Binder design against 8-oxo-dGTP diphosphatase

The target is an 8-oxo-dGTP diphosphatase from the Patescibacteria group, possibly a single domain of the protein.

Target sequence: MVIKQYPNVAVKIIIKWKDRILIRRHKNGVFDFPGGRMEFGETVLGALKRELKEELSYNLVKEPRFLDVYNYISKNKKRHSVFLNYILVLKNKPILVDKEGAKNLWLTKQEFISKKIIKEREFLDKIFK

Starting minibinder sequence: MSKRLESVLARLRKYGDLEAVAKIEAAADKAGDPSDEEIEDLIEDVFSELYPDEMFFVIEDPQ

A model of the two together, with the target as the first chain:
């Protein structure tokens, strides 16, 4: 019997304020952007709203801009995720809640570099442009 | 055991992610004498299976 596999589809949002970008440090020390897998039947905007409410207690009102698609396939071929990346530029620092044992951090480009959060320099330059 | 593998396992233990520790140790044991590239691949493979929603697999060095 052959089981047909499909990639996960996830939404991620890069939230900028001044010269800083929001990153979540999970309780196991791993850094990631807010977001997660889309549920069946959700729109992209609906998934972003749900994830931001769940992870940050943030009510998304301003429509974020589409940034790019990141297609991830693990080396052992057991994981395939398609990330739909969005960007949101805010004039005022939002009120956020640390949830699920994660810590919300507002990091500069230099802090992203020193912590080695993003290996791909072109992507790093793009989001901090 | 390579320095990179030791460092990652130490960070995960300090953060208490023992499931990730166990899976990485098992993968490293199965690989025998893995190269540095193979070590990075097995760590990433374990994380991608455990944490499918995450784009990055970089662990902050706890102070």
């Amino acid at each position: 019997m052959v089981i047909k596999q499909y990639p996960n589809v996830a939404v991620k949002i890069i939230i900028k304020w001044k010269d800083r970008i929001l990153i979540r440090r999970h309780k196991n020390g791993v850094f990631d952007f807010p977001g997660g897998r889309m549920e069946f039947g959700e729109t992209v905007l609906g998934a972003l709203k749900r994830e931001l409410k769940e992870e940050l207690s943030y009510n998304l009102v301003k429509e974020p801009r589409f940034l790019d698609v990141y297609n991830y396939i693990s080396k052992n071929k057991k994981r395939h995720s398609v990330f739909l990346n969005y960007i949101l530029v805010l004039k005022n620092k939002p009120i956020l809640v640390d949830k699920e044992g994660a810590k919300n951090l507002w990091l500069t480009k230099q802090e992203f570099i020193s912590k080695k959060i993003i290996k791909e320099r072109e992507f790093l330059d793009k989001i901090f442009k | 055991m390579s320095k990179r593998l030791e460092s990652v396992l130490a960070r995960l233990r300090k953060y208490g992610d023992l499931e990730a520790v166990a899976k990485i140790e098992a993968a490293a044991d199965k690989a025998g004498d893995p190269s540095d590239e193979e070590i990075e691949d097995l760590i990433e493979d374990v994380f991608s299976e455990l944490y499918p929603d995450e784009m990055f697999f970089v662990i902050e060095d706890p102070q």

All structures and outcomes below are computed from a structural model, and none has been checked by measurement.

Trial 1. With p.Ile59Val, predicted affinity is essentially unchanged. Ile59, in the binder's C-terminal loop, rests against target Gly29, and valine does the same. Both side chains are nonpolar and β-branched, so the extra carbon of isoleucine appears dispensable. The starting design remains the current lead.

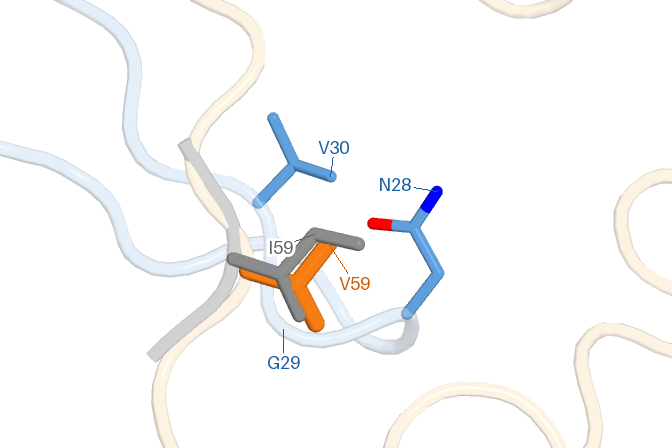
Close-up of p.Ile59Val near target Asn28, Gly29 and Val30, with the old side chain in gray, the new one in orange and target residues in blue. Throughout, dashed lines are the polar contacts of just the one model drawn; the discussion ignores those that don't recur across predictions.

Trial 2. The pair p.Phe47Leu/p.Glu54Val makes the modelled interaction much stronger. Position 47, in binder helix 3, has no persistent target contact with either residue. In the following loop, Val54 gives up the glutamate's hydrogen bond to target His26 but stays against Val30 and Asp32. Binder Val58 gains contact with target Ile117, while binder Glu44 stops leaning on Tyr72 and the Ser48 backbone loses its hydrogen bond to Arg79. Removing a negative charge beside target Asp32 plausibly helps, although neither substitution is tested alone. This design becomes the current lead.

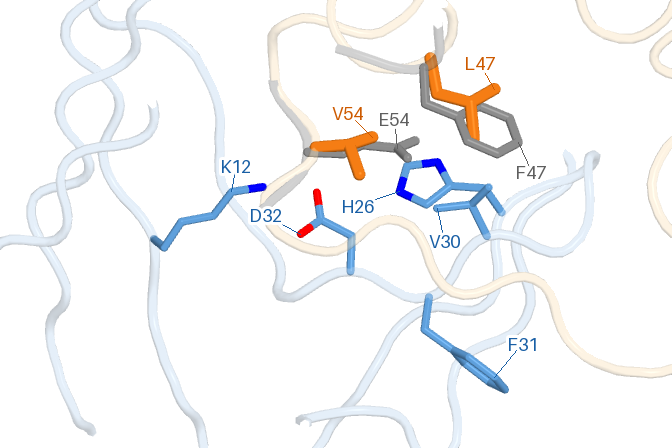
Close-up of p.Phe47Leu/p.Glu54Val with target Lys12, His26, Val30, Phe31 and Asp32.

Trial 3. Predicted affinity decreases with p.Phe57Tyr. The ring at this loop position still lies against target Tyr72, and the tyrosine adds contact and a hydrogen bond with Arg79. Binder Glu44 also returns to Tyr72. These gains do not explain the decline, though a hydroxyl may cost more to remove from water than its new bond repays. Phe57 stays.

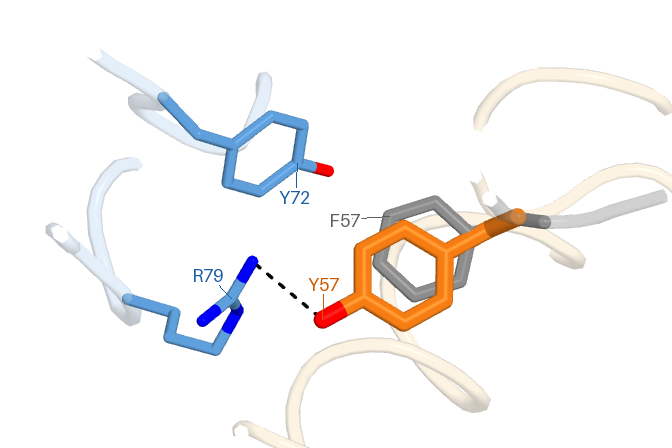
Close-up of p.Phe57Tyr with target Tyr72 and Arg79.

Trial 4. The substitution p.Ser48Asn leaves the modelled interaction much weaker. Asparagine touches target Tyr72 and Arg79 from helix 3 just as serine does, but binder Asp45 loses its hydrogen bond to the Asn76 backbone and binder Phe57 separates from Tyr72. The larger amide may fit poorly here and disturb its neighbours. The current lead keeps Ser48.

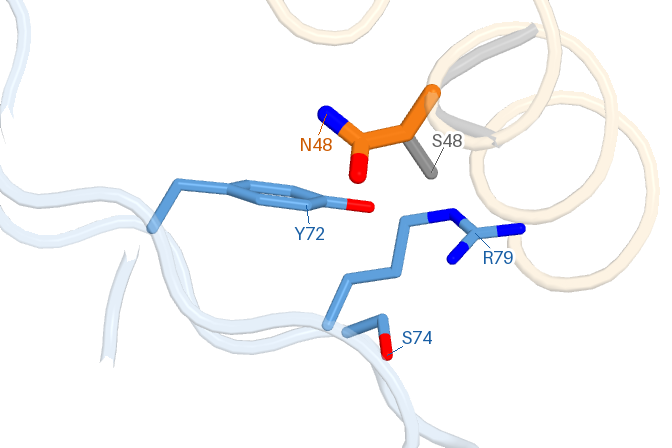
Close-up of p.Ser48Asn with target Tyr72, Ser74 and Arg79.

Trial 5. With p.Phe56Met, predicted affinity increases. The phenylalanine in the binder loop contacts target Phe33 and Ile118, whereas methionine contacts Asp32, Phe33 and Ile117. Binder Met55 now reaches Phe33 too, Glu44 forms a salt bridge with target Lys119, and the Ser48 backbone regains its hydrogen bond to Arg79. A flexible nonpolar chain may follow this largely hydrophobic surface better than a rigid ring. Met56 is carried forward.

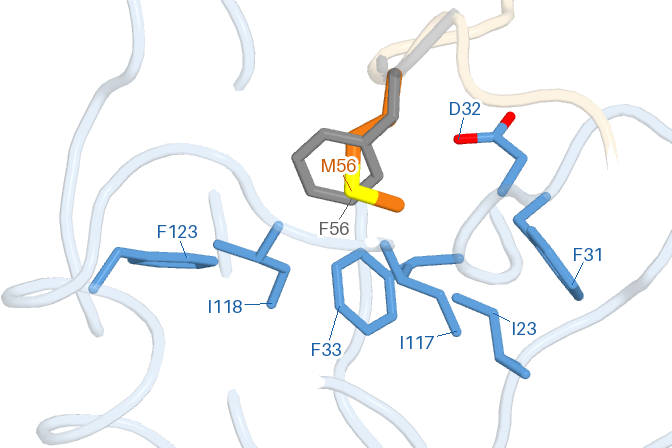
Close-up of p.Phe56Met with target residues including Asp32, Phe33, Ile117 and Ile118.

Trial 6. Combining p.Asp33Asn/p.Tyr51His makes the modelled interaction much weaker. Binder position 33 lies in a loop and holds no lasting contact with the target before or after. Tyr51, just past helix 3, only grazes target Asn28, while histidine forms a hydrogen bond to it. The contacts offer no explanation for the loss, and this trial cannot separate the two substitutions. Neither is kept.

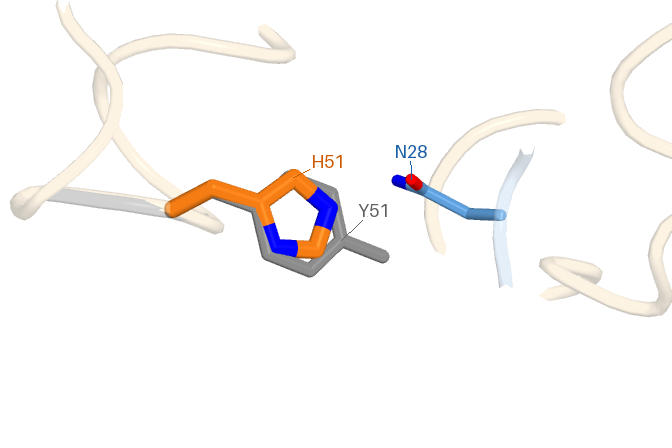
Close-up of p.Tyr51His with target Asn28.

Trial 7. The modelled interaction gets stronger with p.Tyr15Gly. Tyr15, in binder helix 1, lies against target Asn28 and Gly29, whereas glycine merely brushes Lys27 and Asn28. Binder Arg11 now contacts Gly29 and hydrogen-bonds to the Lys27 backbone, despite coming close to the like charge of target Arg25. Binder Glu60 loses its salt bridge with Lys115. Removing the ring probably gives helix 1 room to settle against this target loop. The Gly15 design becomes the current lead.

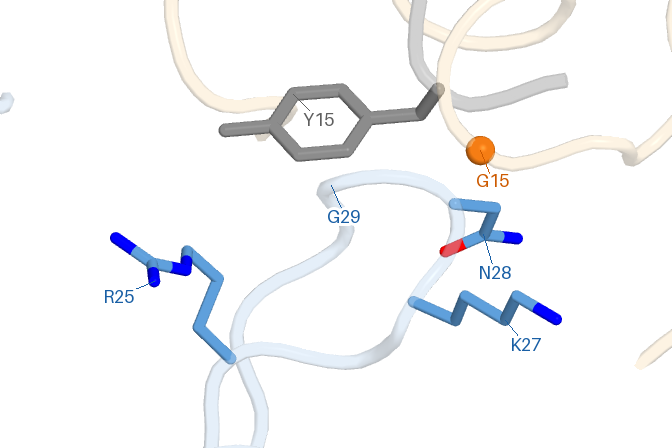
Close-up of p.Tyr15Gly with target Arg25, Lys27, Asn28 and Gly29.

Trial 8. Applied to the current lead, p.Ile59Val again leaves predicted affinity about level. Isoleucine now touches both Gly29 and Val30 of the target, and the shorter valine reaches only Gly29. The Val30 contact therefore seems to contribute little. Ile59 is retained.

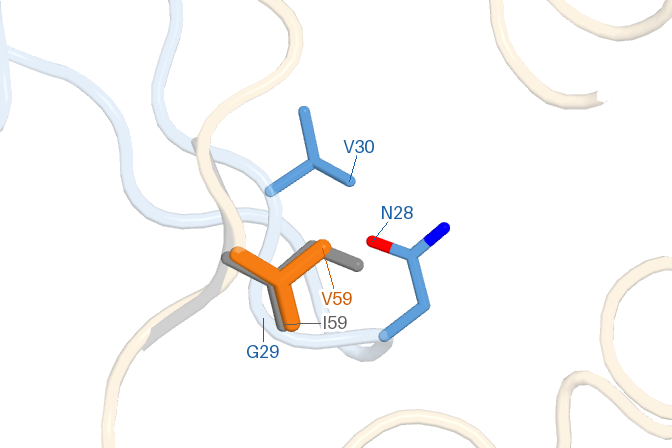
Close-up of p.Ile59Val with target Asn28, Gly29 and Val30.

Trial 9. Predicted affinity decreases with p.Glu44Arg/p.Gln63Glu. From helix 3, Glu44 hydrogen-bonds to target Tyr72 and forms a salt bridge with Lys119. Arginine still leans on Tyr72 but loses both polar interactions and puts a positive charge near Lys119. The backbone hydrogen bond from binder Ser48 to Arg79 disappears, while one from Met56 to Asp32 appears. The binder's last residue, 63, has no regular target contact in either form, so the charge reversal is the likelier cause, though it is not isolated. The current lead stands.

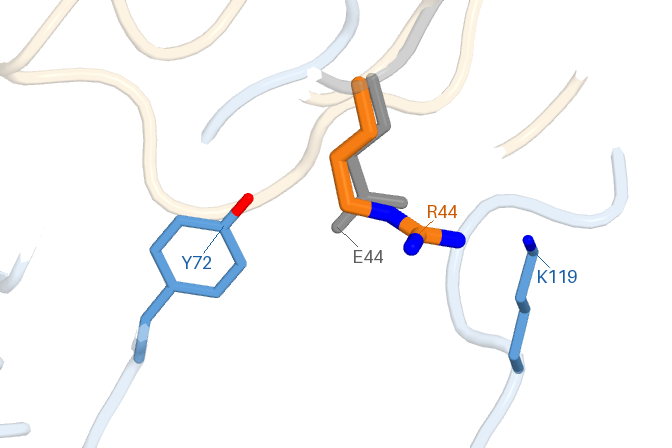
Close-up of p.Glu44Arg with target Tyr72 and Lys119.

Trial 10. Under p.Ser48Tyr/p.Glu60Leu, the modelled interaction becomes much weaker. Tyr48 keeps contact with target Tyr72 but loses Arg79, and nearby binder Asp45 loses its hydrogen bonds to the Lys75 and Asn76 backbone. Near the binder's C terminus, Leu60 touches target Phe31 and Lys115 but lacks the glutamate's salt bridge to Arg25 and backbone hydrogen bond to Gly29. New salt bridges from binder Glu37 and Asp41 to target Lys75 do not compensate. Crowding at 48, the lost charge at 60, or both could be responsible. The pair is discarded.

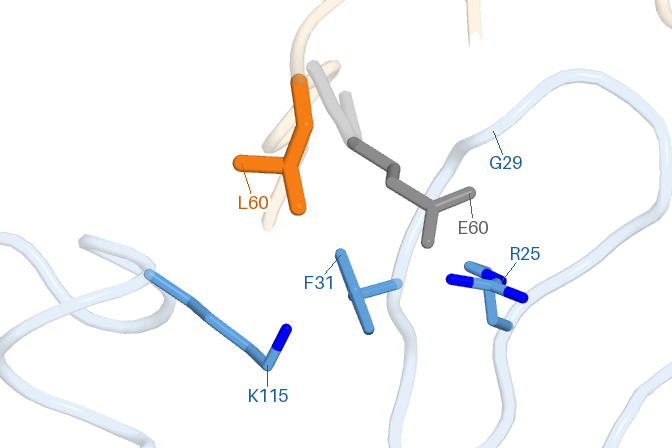
Close-up of p.Glu60Leu with target Arg25, Gly29, Phe31 and Lys115.

Trial 11. On its own, p.Tyr51His has no appreciable effect on predicted affinity. The faint contact of Tyr51 with target Asn28 gives way to a hydrogen bond from the His51 backbone to Arg79. The backbones of binder Pro52 and Val54 also bond to Arg79, and that of Met56 to Asp32, with no net benefit. This casts suspicion on p.Asp33Asn or the combination in trial 6, although the current lead has changed since then. Tyr51 stays.

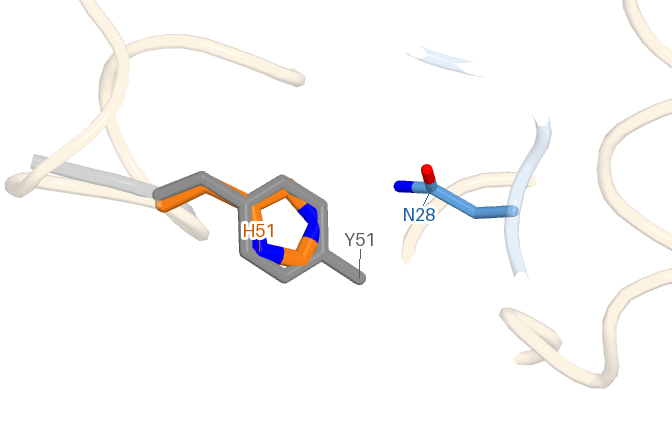
Close-up of p.Tyr51His with target Asn28.

Trial 12. The modelled interaction holds steady with p.Lys30Ala. Neither lysine nor alanine at this position in binder helix 2 engages the target consistently, and the only gain is a backbone hydrogen bond from binder Pro52 to target Arg79. A neutral result is reasonable for a helix-friendly residue placed away from the interface. The current lead is unchanged.

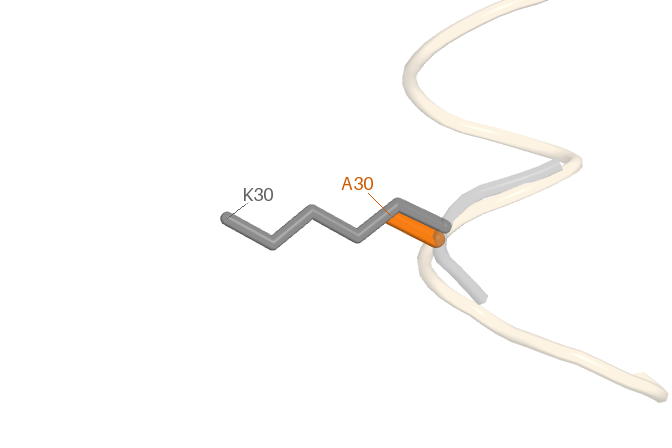
Close-up of p.Lys30Ala, with no target residue near enough to be drawn.

Trial 13. Introducing p.Glu60Pro decreases predicted affinity. Glu60 lies against target Arg25, Gly29 and Phe31, with a salt bridge to Arg25 and a main-chain hydrogen bond to Gly29. Proline keeps only the Phe31 contact. It has neither a charge nor a backbone NH, which probably explains the lost bonds, and new backbone hydrogen bonds from binder Pro52 to Arg79 and Met56 to Asp32 do not offset them. Glu60 is retained.

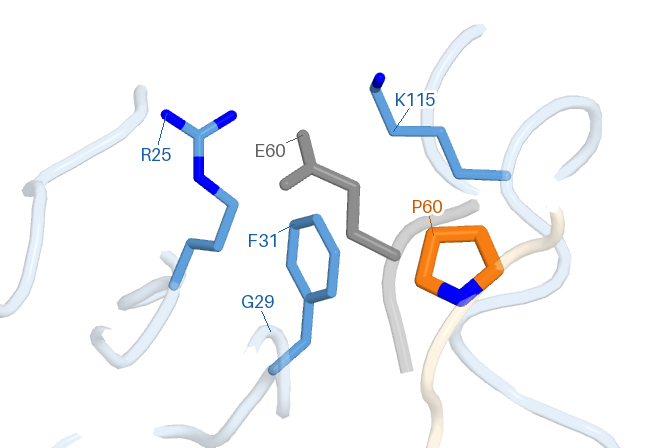
Close-up of p.Glu60Pro with target Arg25, Gly29, Phe31 and Lys115.

Trial 14. With p.Ile59Glu, the modelled interaction gets much weaker. Isoleucine sits against target Gly29 and Val30, while glutamate only skims Gly29 and Lys115. Binder Glu60 also loses its close contact with Gly29, and the hydrogen bonds from binder Arg11 to Lys27 and Glu49 to Asn76 disappear, although Met56 picks up Ile118. Since valine is tolerated, the position appears to need a nonpolar, perhaps β-branched, residue more than an exact size. Ile59 stays.

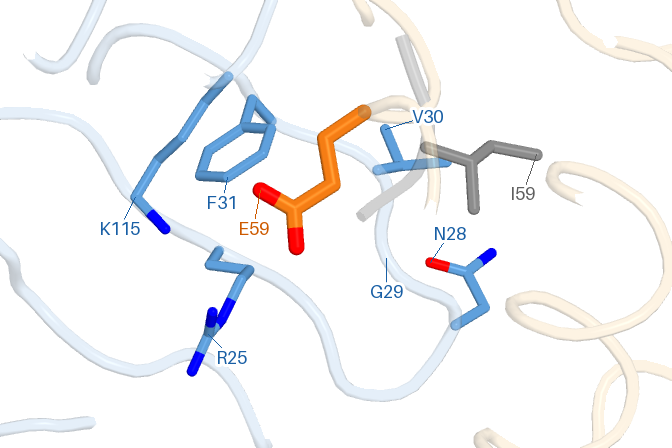
Close-up of p.Ile59Glu with target residues including Gly29, Val30 and Lys115.

Trial 15. The pair p.Ile24Val/p.Asp45Glu decreases predicted affinity. Position 24, in binder helix 2, stays clear of the interface. In helix 3, Asp45 hydrogen-bonds to the backbone of target Lys75 and Asn76, whereas glutamate touches Asn76 without making those bonds. Binder Asp41 gains a salt bridge to Lys75. The extra methylene may carry the carboxylate past its partners, but an effect of Val24 on the binder's fold cannot be excluded. Neither substitution is adopted.

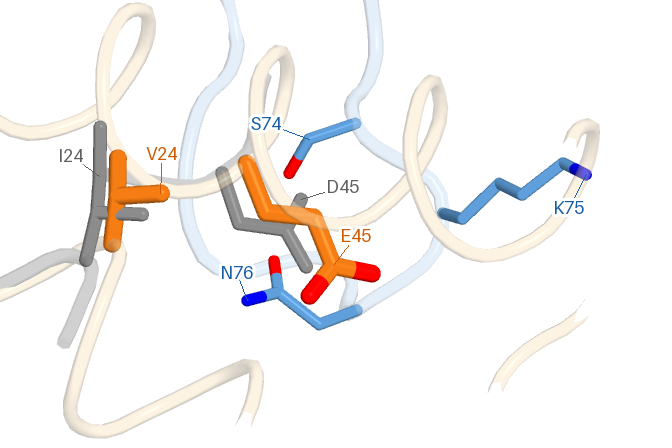
Close-up of p.Ile24Val/p.Asp45Glu with target Ser74, Lys75 and Asn76.

Trial 16. Predicted affinity decreases sharply with p.Arg11Glu/p.Glu60Leu. In helix 1, Glu11 turns the like-charge encounter with target Arg25 into a salt bridge, but gives up the arginine's Lys27 hydrogen bond and Gly29 contact. Leu60 again touches Phe31 and Lys115 and loses the bonds to Arg25 and Gly29. Binder Glu49 and Met56 lose their links to Asn76 and Ile117, respectively, while other binder residues gain bonds to Lys75 and Arg79. Supplying Arg25 with a different acidic partner is evidently not enough, though the share of each substitution is unknown. The current lead stands.

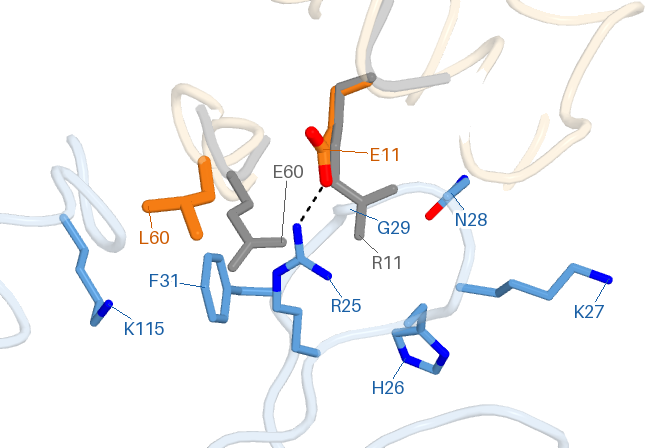
Close-up of p.Arg11Glu/p.Glu60Leu with target residues including Arg25, Lys27, Gly29, Phe31 and Lys115.

Trial 17. The modelled interaction gets weaker with p.Ser48Gly/p.Asp53Asn. Gly48 preserves the backbone hydrogen bond to target Arg79 but has no side chain to rest against Tyr72 and Arg79. In the loop, Asn53 keeps the backbone bond to target Lys12 and gains a hydrogen bond to Asn8, but loses the aspartate's salt bridge and hydrogen bond with Arg37. Binder Asp45 releases the Lys75 and Asn76 backbone, and Pro52 trades Arg37 for backbone bonds to Arg79 and Ser81. Either a looser helix 3 or the missing charge could account for the decline. The pair is not kept.

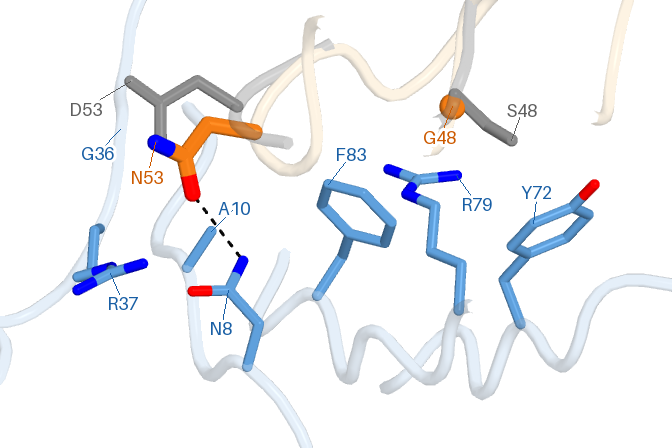
Close-up of p.Ser48Gly/p.Asp53Asn with target residues including Asn8, Arg37, Tyr72 and Arg79.

Trial 18. Introducing p.Gly15Glu causes a large decrease in predicted affinity. Glutamate presses against target Lys27 and Asn28, which glycine only brushes. Binder Arg11 shifts to Asn28, losing its Lys27 hydrogen bond and Gly29 contact, and binder Asp17 stops resting against Asn28. Glu60 recovers its salt bridge to target Lys115. As with tyrosine, a sizeable side chain here seems to keep Arg11 from the target loop. Gly15 is retained.

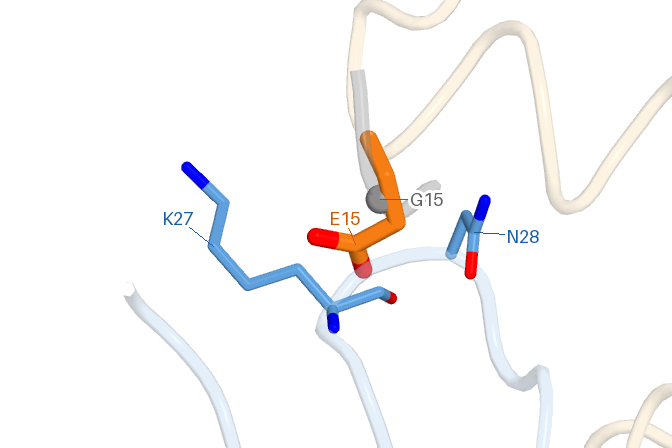
Close-up of p.Gly15Glu with target Lys27 and Asn28.

The best design overall is the one from trial 7, carrying p.Tyr15Gly/p.Phe47Leu/p.Glu54Val/p.Phe56Met. Its predicted affinity is much higher than that of the starting design, and its interface is modelled with confidence.

Final sequence: MSKRLESVLARLRKGGDLEAVAKIEAAADKAGDPSDEEIEDLIEDVLSELYPDVMMFVIEDPQ

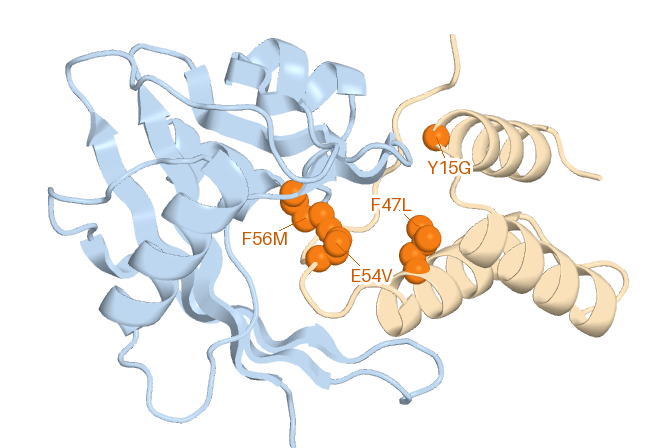
The whole final complex, with the target in pale blue, the binder in pale orange and the side chains that differ from the start as orange spheres.

The predictions favor a binder whose C-terminal loop follows the target from Gly29 to Phe33, with backbone hydrogen bonds from Met55 to Asp32, Val58 to Phe31 and Glu60 to Gly29. Its central side chains are nonpolar. Met55 meets target Lys12, Phe33, Tyr70 and Phe83, methionine does better than phenylalanine at 56, phenylalanine does better than tyrosine at 57, and 59 accepts isoleucine or valine. Acidic residues flank this stretch, with Asp53 at target Arg37 and Glu60 at Arg25. Val54 beside target Asp32 is favored together with Leu47, and the support for Asp53 also comes from a paired change.

In helix 3, the predictions favor the small Ser48 against target Tyr72 and Arg79. Paired changes further suggest keeping Glu44 for Tyr72 and Lys119, and the short Asp45 for the Lys75 and Asn76 backbone. In helix 1, glycine at 15 appears to let Arg11 reach target Lys27 and Gly29.

The models argue against tyrosine or glutamate at binder position 15, larger residues at 48, a negative charge at 59, loss of the glutamate at 60 and, less certainly, a positive charge at 44. Added hydrogen bonds or salt bridges alone are a poor guide, since several designs gain them while their predicted affinity stays level or decreases.